Designing a minibinder against ferrous iron transport protein A

This site on ferrous iron transport protein A, from Bacillota, asks a binder to deal with several kinds of chemistry at once. A helix presents arginines and an aspartate beside a methionine, while a nearby strand offers hydrophobic side chains and exposed backbone. Covering the nonpolar surface is favorable, but each polar group that loses its water along the way needs a new partner.

The target sequence is: MEVLTLRDAKIGESYRVKRISGQGAVKRRIMDMGLTKNAGFTVVKVAPLGDPVQIHLRGYQLSLRKQDAEMVQIEPIDASEIEDN

The starting minibinder, 90 residues long, is: GASKKELQKEAKKLKKKLEKAIEKGEKDVDELKKEVMRLGRKLEKYAKKKKERRIVRFHMRLIKRYPNDPYYLYIALSFVLSAEPILGLQ

The two are predicted to dock like this:
Amino acid sequence: MEVLTLRDAKIGESYRVKRISGQGAVKRRIMDMGLTKNAGFTVVKVAPLGDPVQIHLRGYQLSLRKQDAEMVQIEPIDASEIEDN
Amino acid sequence: GASKKELQKEAKKLKKKLEKAIEKGEKDVDELKKEVMRLGRKLEKYAKKKKERRIVRFHMRLIKRYPNDPYYLYIALSFVLSAEPILGLQ
């Protein structure tokens, strides 16, 4: 069974973070950027080669490298489920 | 301090530079780092609303924490993108 990641996310769709599969310093950096478990976000833009991936999270924007996006496991949610903080 | 229009121009120019640097895989980014810090300091003074100040401080913390990380350009771009609504850019 394949795991859905932020690399696979569709423009305009909303998701929440399930877990970060990376380890150590990479995982900490991704979490420091606000991509923690259950964080809700909407995908704003994906460049043609999948890099960068731009999302809207907690009222701010994040631009992620595709390799880091692959480490963010996600699940679909309705946009109304996103907590605005 | 810098005017809203001056900051808008600076942010737009920096956004394009960051996007191009990411596209080309640019490794020598010392000048871009200076530009990011300069914009950041101006935005810290410009942002008055509580939520805007939190967003600016959050990004500035990341930029200062990861100054030599290969991921730096993405962190900097994240900041500029988050500053656009504060500056009234869409």

Every structure and binding change here is a model's prediction for that variant, not a measurement. Each design is made from the best one so far, which I call the template.

At the start, the binder's helix 3 lies against target D32 and M33, the following loop meets target R29, and helix 4 runs along the target strand from Y60 to L64. Both chains have an L62 and an R65, so watch which is meant.

The first design combines S78Y and L81H in helix 4, and predicted affinity falls sharply. In the template, binder S78 rests against target L62 and hydrogen bonds to the backbone of target S63, while binder L81 lies on target Q54 and Q61. The variant has no reliable placement on the target. A serine so close to the strand probably leaves no room for a tyrosine ring, but the histidine may share the blame.

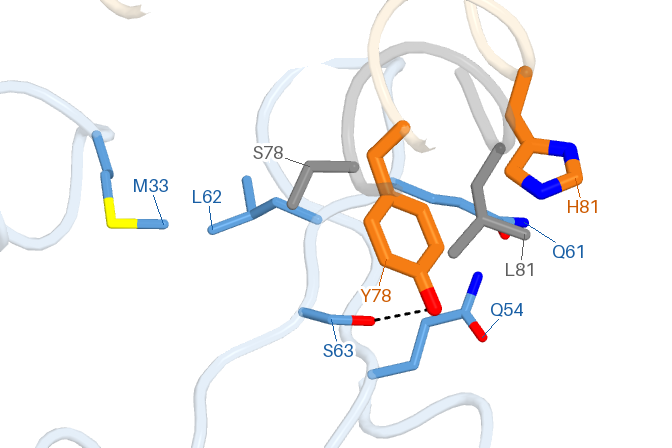
S78Y and L81H near target Q54, Q61, L62 and S63, with old side chains in gray, new ones in orange and target residues in blue. Throughout, dashed lines are the polar contacts of just the one model drawn; the text counts only contacts that most of the models share.

Together, Y71W and Y74W are predicted to diminish binding greatly. Binder Y71, in the loop, touches target R29, R65 and D68. Binder Y74, in helix 4, hydrogen bonds to target D51 and nestles among target D51, P52, S63, L64 and R65. With two tryptophans, the docking becomes uncertain. The larger rings may fit poorly, and neither has a hydroxyl, though I cannot separate their effects.

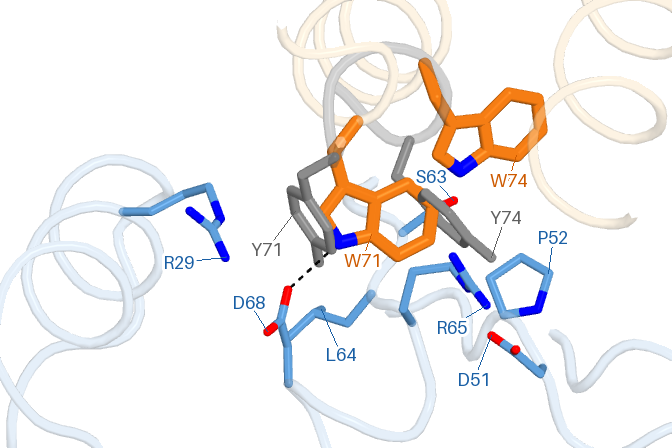
Y71W and Y74W with target R29, D51, P52, S63, L64, R65 and D68.

With R65Y in helix 3, predicted affinity drops steeply. Binder R65 forms a salt bridge with target D32, whereas the tyrosine variant cannot be placed with confidence. A neutral ring cannot reproduce that charge pairing, which suggests that the aspartate needs a positive partner here.

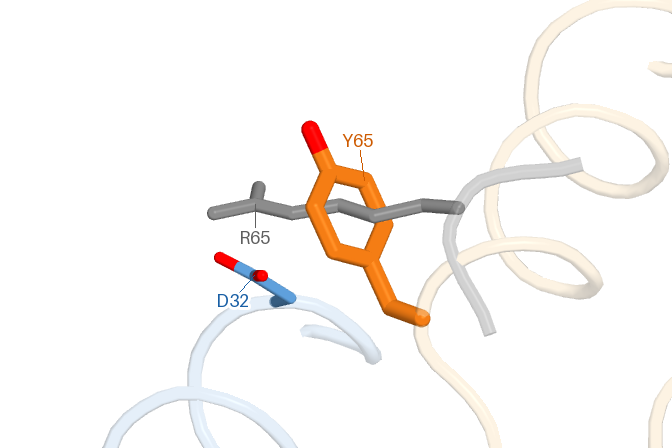
R65Y beside target D32, with the variant laid onto the template's pose.

The loop mutation Y71S brings a large fall in predicted affinity. The ring that lies against target R29, R65 and D68 is gone, and no dependable arrangement of the complex emerges. This particular template may rely on that packing, although the contacts alone do not establish it.

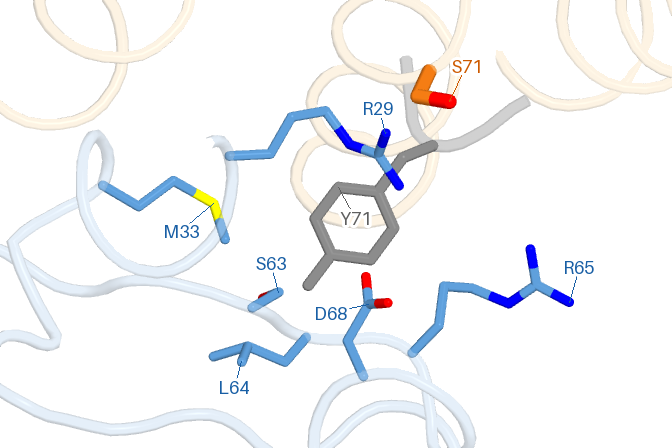
Y71S with target R29, M33, S63, L64, R65 and D68.

L62Q, in the binder's helix 3, is predicted to weaken binding severely. The leucine sits against target D32 and M33, and with glutamine the binding geometry is unresolved. Methionine makes a good nonpolar partner for leucine, so the likely cost is burying an amide where it is hard to satisfy.

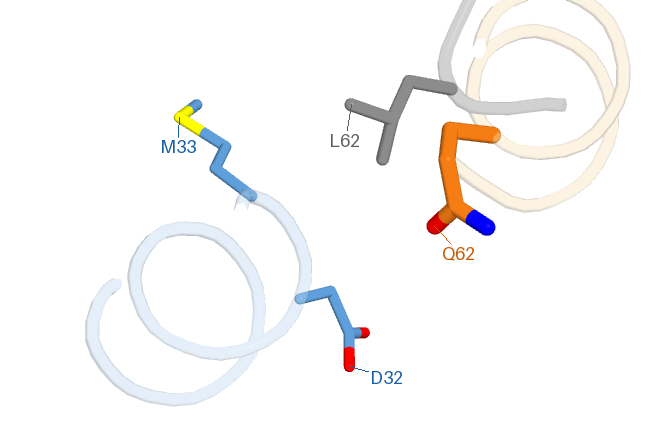
Binder L62Q next to target D32 and M33.

Next comes Y66R in the loop, and predicted affinity falls a long way. Binder Y66 leans on target R29 and hydrogen bonds to target D32, but the variant gives no trustworthy contacts. Arginine could in principle pair with the aspartate. I suspect that losing the ring and bringing positive charge toward target R29 outweigh that possibility.

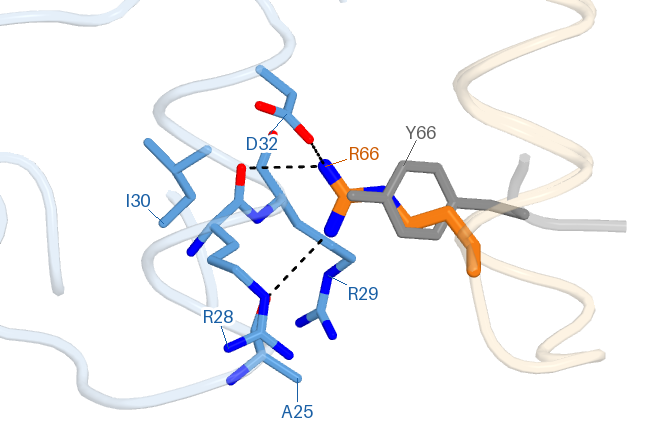
Y66R among target A25, R28, R29, I30 and D32.

Pairing F58E in helix 3 with S82W in helix 4 lowers predicted affinity drastically. Binder F58 covers target M33 and Y60, while binder S82 touches target Y60 and hydrogen bonds to the backbone of target Q61. The double mutant finds no convincing position. A carboxylate on a nonpolar patch and a bulky indole close to the strand are both plausible causes. The starting design is still the template.

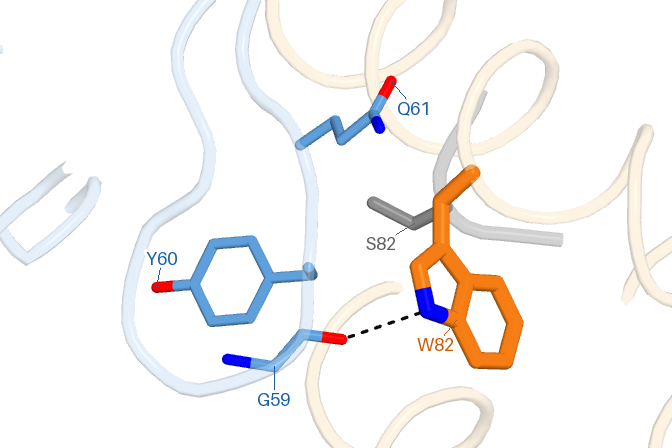
S82W with target G59, Y60 and Q61.

Pairing K51R in helix 3 with P85Q in helix 4 raises predicted affinity. Binder K51 has a salt bridge with target D84, whereas R51 makes no lasting contact. Binder P85 has no steady partner, but Q85 hydrogen bonds to target Q61 and the backbone of target G59. Elsewhere, binder Y74 loses its packing against target S63, as does binder S82 against target Y60. The new hydrogen bonds, and the removal of a proline from a helix, could explain the gain, but neither mutation is tested alone. Both go into the new template.

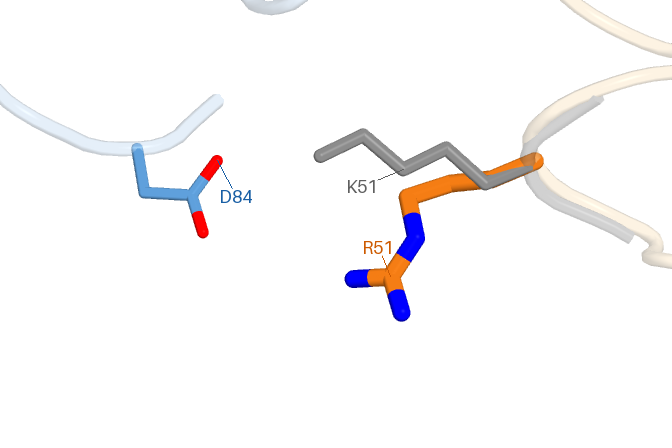
K51R with target D84.

On this template, S78T is predicted to diminish binding substantially. Binder S78 meets target L62 and the backbone of target S63, and the threonine variant no longer docks reliably. Threonine keeps the hydroxyl and adds only a methyl group, so I read this as a very tight spot, consistent with the earlier design containing S78Y.

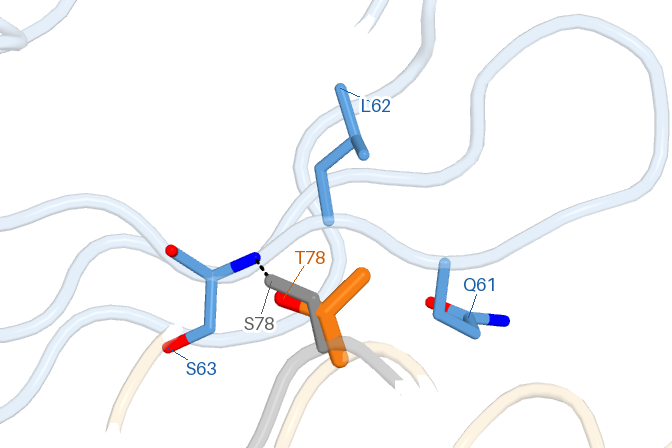
S78T with target Q61, L62 and S63.

A design carrying Y66W and D69Q, both in the loop, shows a steep decline in predicted affinity. In the template, binder Y66 contacts target R29 and D32 and hydrogen bonds to the latter, while binder D69 forms a salt bridge with target R29. The variant's placement is too uncertain to inspect. It gives up both a hydroxyl and a negative charge, and either loss could matter beside this charged helix.

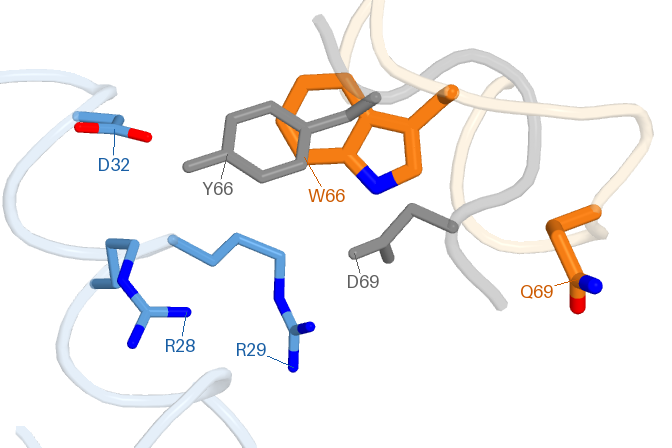
Y66W and D69Q near target R28, R29 and D32.

F58I sends predicted affinity far below that of the template. Binder F58 now lies across target D32, M33 and Y60, and isoleucine yields no well-defined complex. Hydrophobicity alone appears insufficient. A shorter, branched side chain probably cannot span the target's helix and strand as the flat ring does.

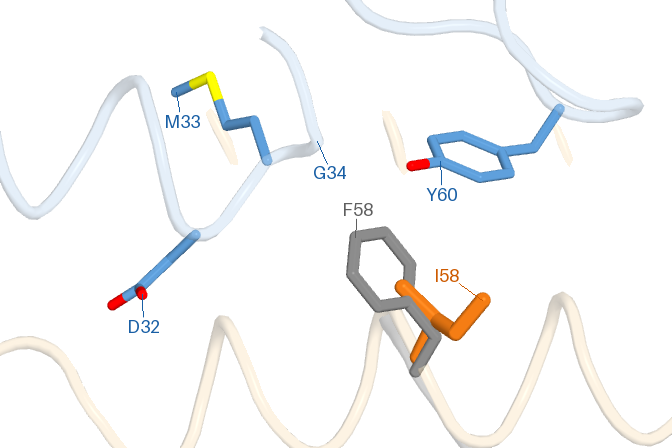
F58I with target D32, M33, G34 and Y60.

With Y71E, predicted binding is much weaker. In this template binder Y71 touches only target R65, and the glutamate variant has no settled position. An acid might seem a good match for the nearby arginines, but target D68 is also close. Repulsion, or the cost of stripping water from a carboxylate, may dominate.

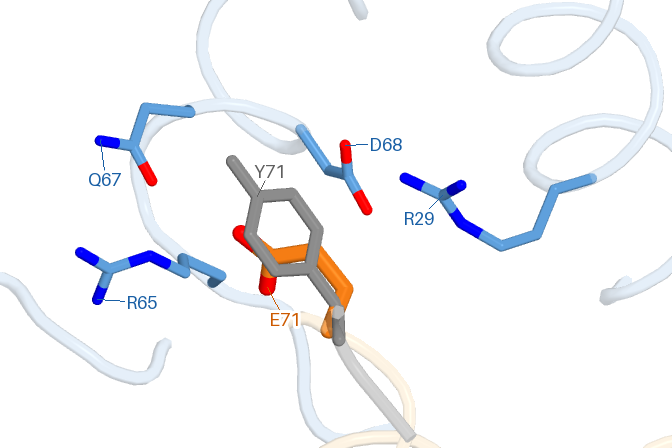
Y71E laid onto the template's pose, with target R29, R65, Q67 and D68.

Y71L leaves predicted affinity essentially unchanged. The leucine keeps the contact with target R65 and adds one with target R29, and binder Y74 regains its packing against target S63. Evidently an aromatic ring is dispensable here, perhaps because leucine can also lie along the arginines' aliphatic stems. The extra contacts bring no clear benefit, so the template keeps its tyrosine.

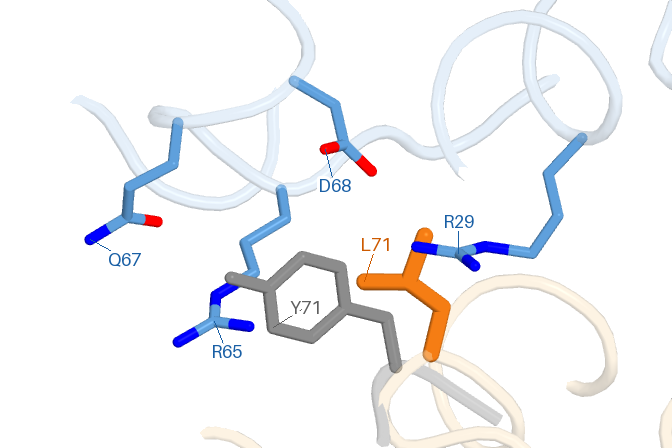
Y71L with target R29, R65, Q67 and D68.

When the binder takes L62R and S82H together, predicted affinity falls heavily. Binder L62 ordinarily covers target D32 and M33, and binder S82 bonds to the backbone of target Q61. No credible complex is available for comparison. Arginine may suit the methionine as poorly as glutamine seems to, and histidine may crowd the strand, but their contributions are entangled.

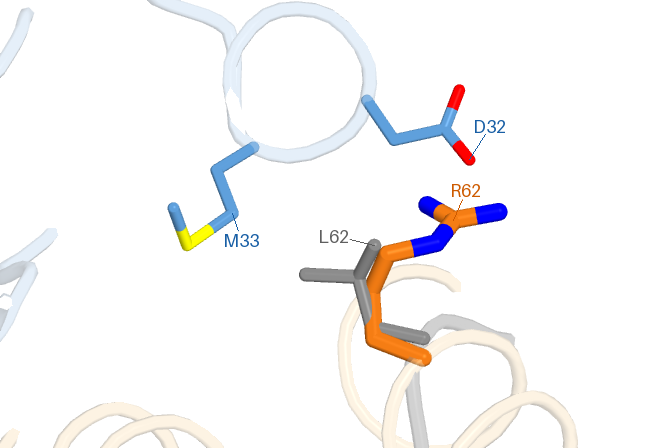
Binder L62R beside target D32 and M33.

S82T on its own is predicted to boost binding. Like the serine, binder T82 hydrogen bonds to the backbone of target Q61, and it also restores packing against target Y60. The added methyl probably fills space beside that ring. The same substitution is costly at binder position 78, so two serines along one strand seem to have quite different amounts of room. S82T joins the template.

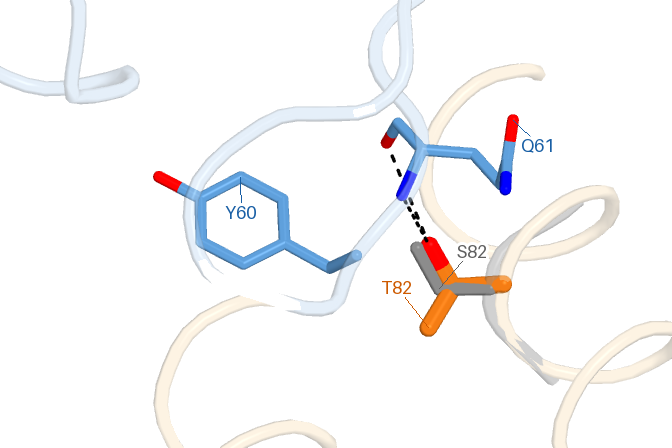
S82T with target Y60 and Q61.

Y71S is now made on the template carrying K51R, S82T and P85Q, and predicted affinity rises. Here binder Y71 packs against target R29 and R65 and hydrogen bonds to the latter. The serine still touches target R65 but hydrogen bonds to target R29, and binder D69 gains packing against that same arginine. A small hydroxyl side chain may let the loop settle around target R29. This mutation is very damaging in the starting design, so perhaps the added contacts from helix 4 now hold the binder well enough to spare the ring, although the contacts do not prove it. The mutation is kept.

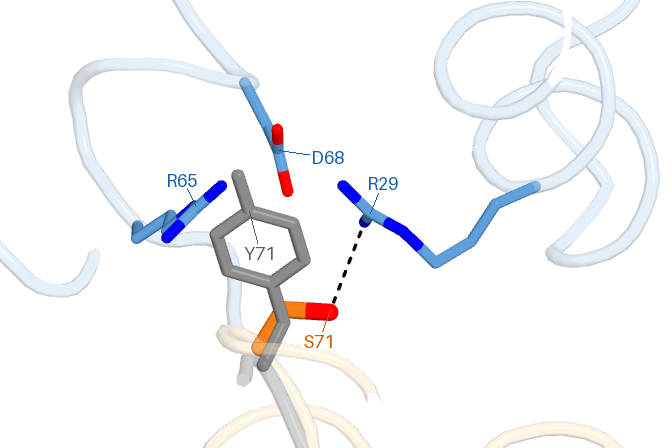
Y71S with target R29, R65 and D68.

That design is the best overall. It carries K51R, Y71S, S82T and P85Q, with a confidently modelled interface and a predicted affinity far above that of the start.

Its sequence is: GASKKELQKEAKKLKKKLEKAIEKGEKDVDELKKEVMRLGRKLEKYAKKKRERRIVRFHMRLIKRYPNDPSYLYIALSFVLTAEQILGLQ

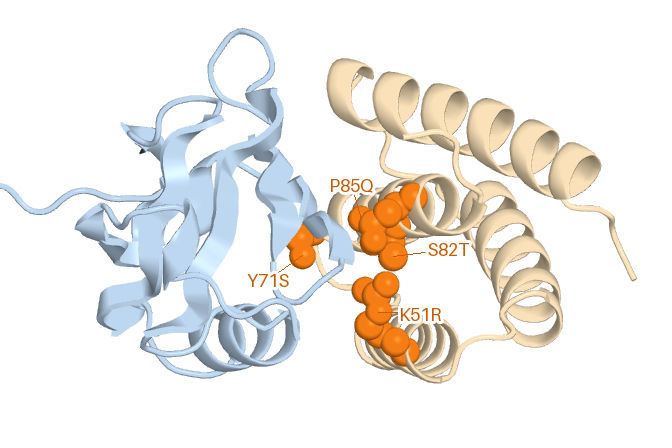
The whole final complex, with the target in pale blue, the binder in pale orange and the side chains that differ from the start as orange spheres.

Against the target's helix, the predictions favor nonpolar cover for M33, supplied by an aromatic ring at binder position 58 and a leucine at 62. Around that patch they favor matched polar partners, with binder R65 and Y66 facing target D32 and binder D69 facing target R29. Along the strand they favor side chains that hydrogen bond to the target's backbone: serine at binder position 78, threonine at 82 and glutamine at 85. Binder Y74 and L81 add packing and are sensible to keep, although they, like binder positions 69 and 85, are changed only alongside another mutation.

The predictions argue against polar replacements over target M33, removing the positive partner of target D32, enlarging binder S78 and, less certainly, placing a ring at binder position 82. At binder position 71, glutamate is disfavored and leucine tolerated, while serine is favored only in the template with the added helix 4 contacts, so that position is best chosen with the rest of the interface in place.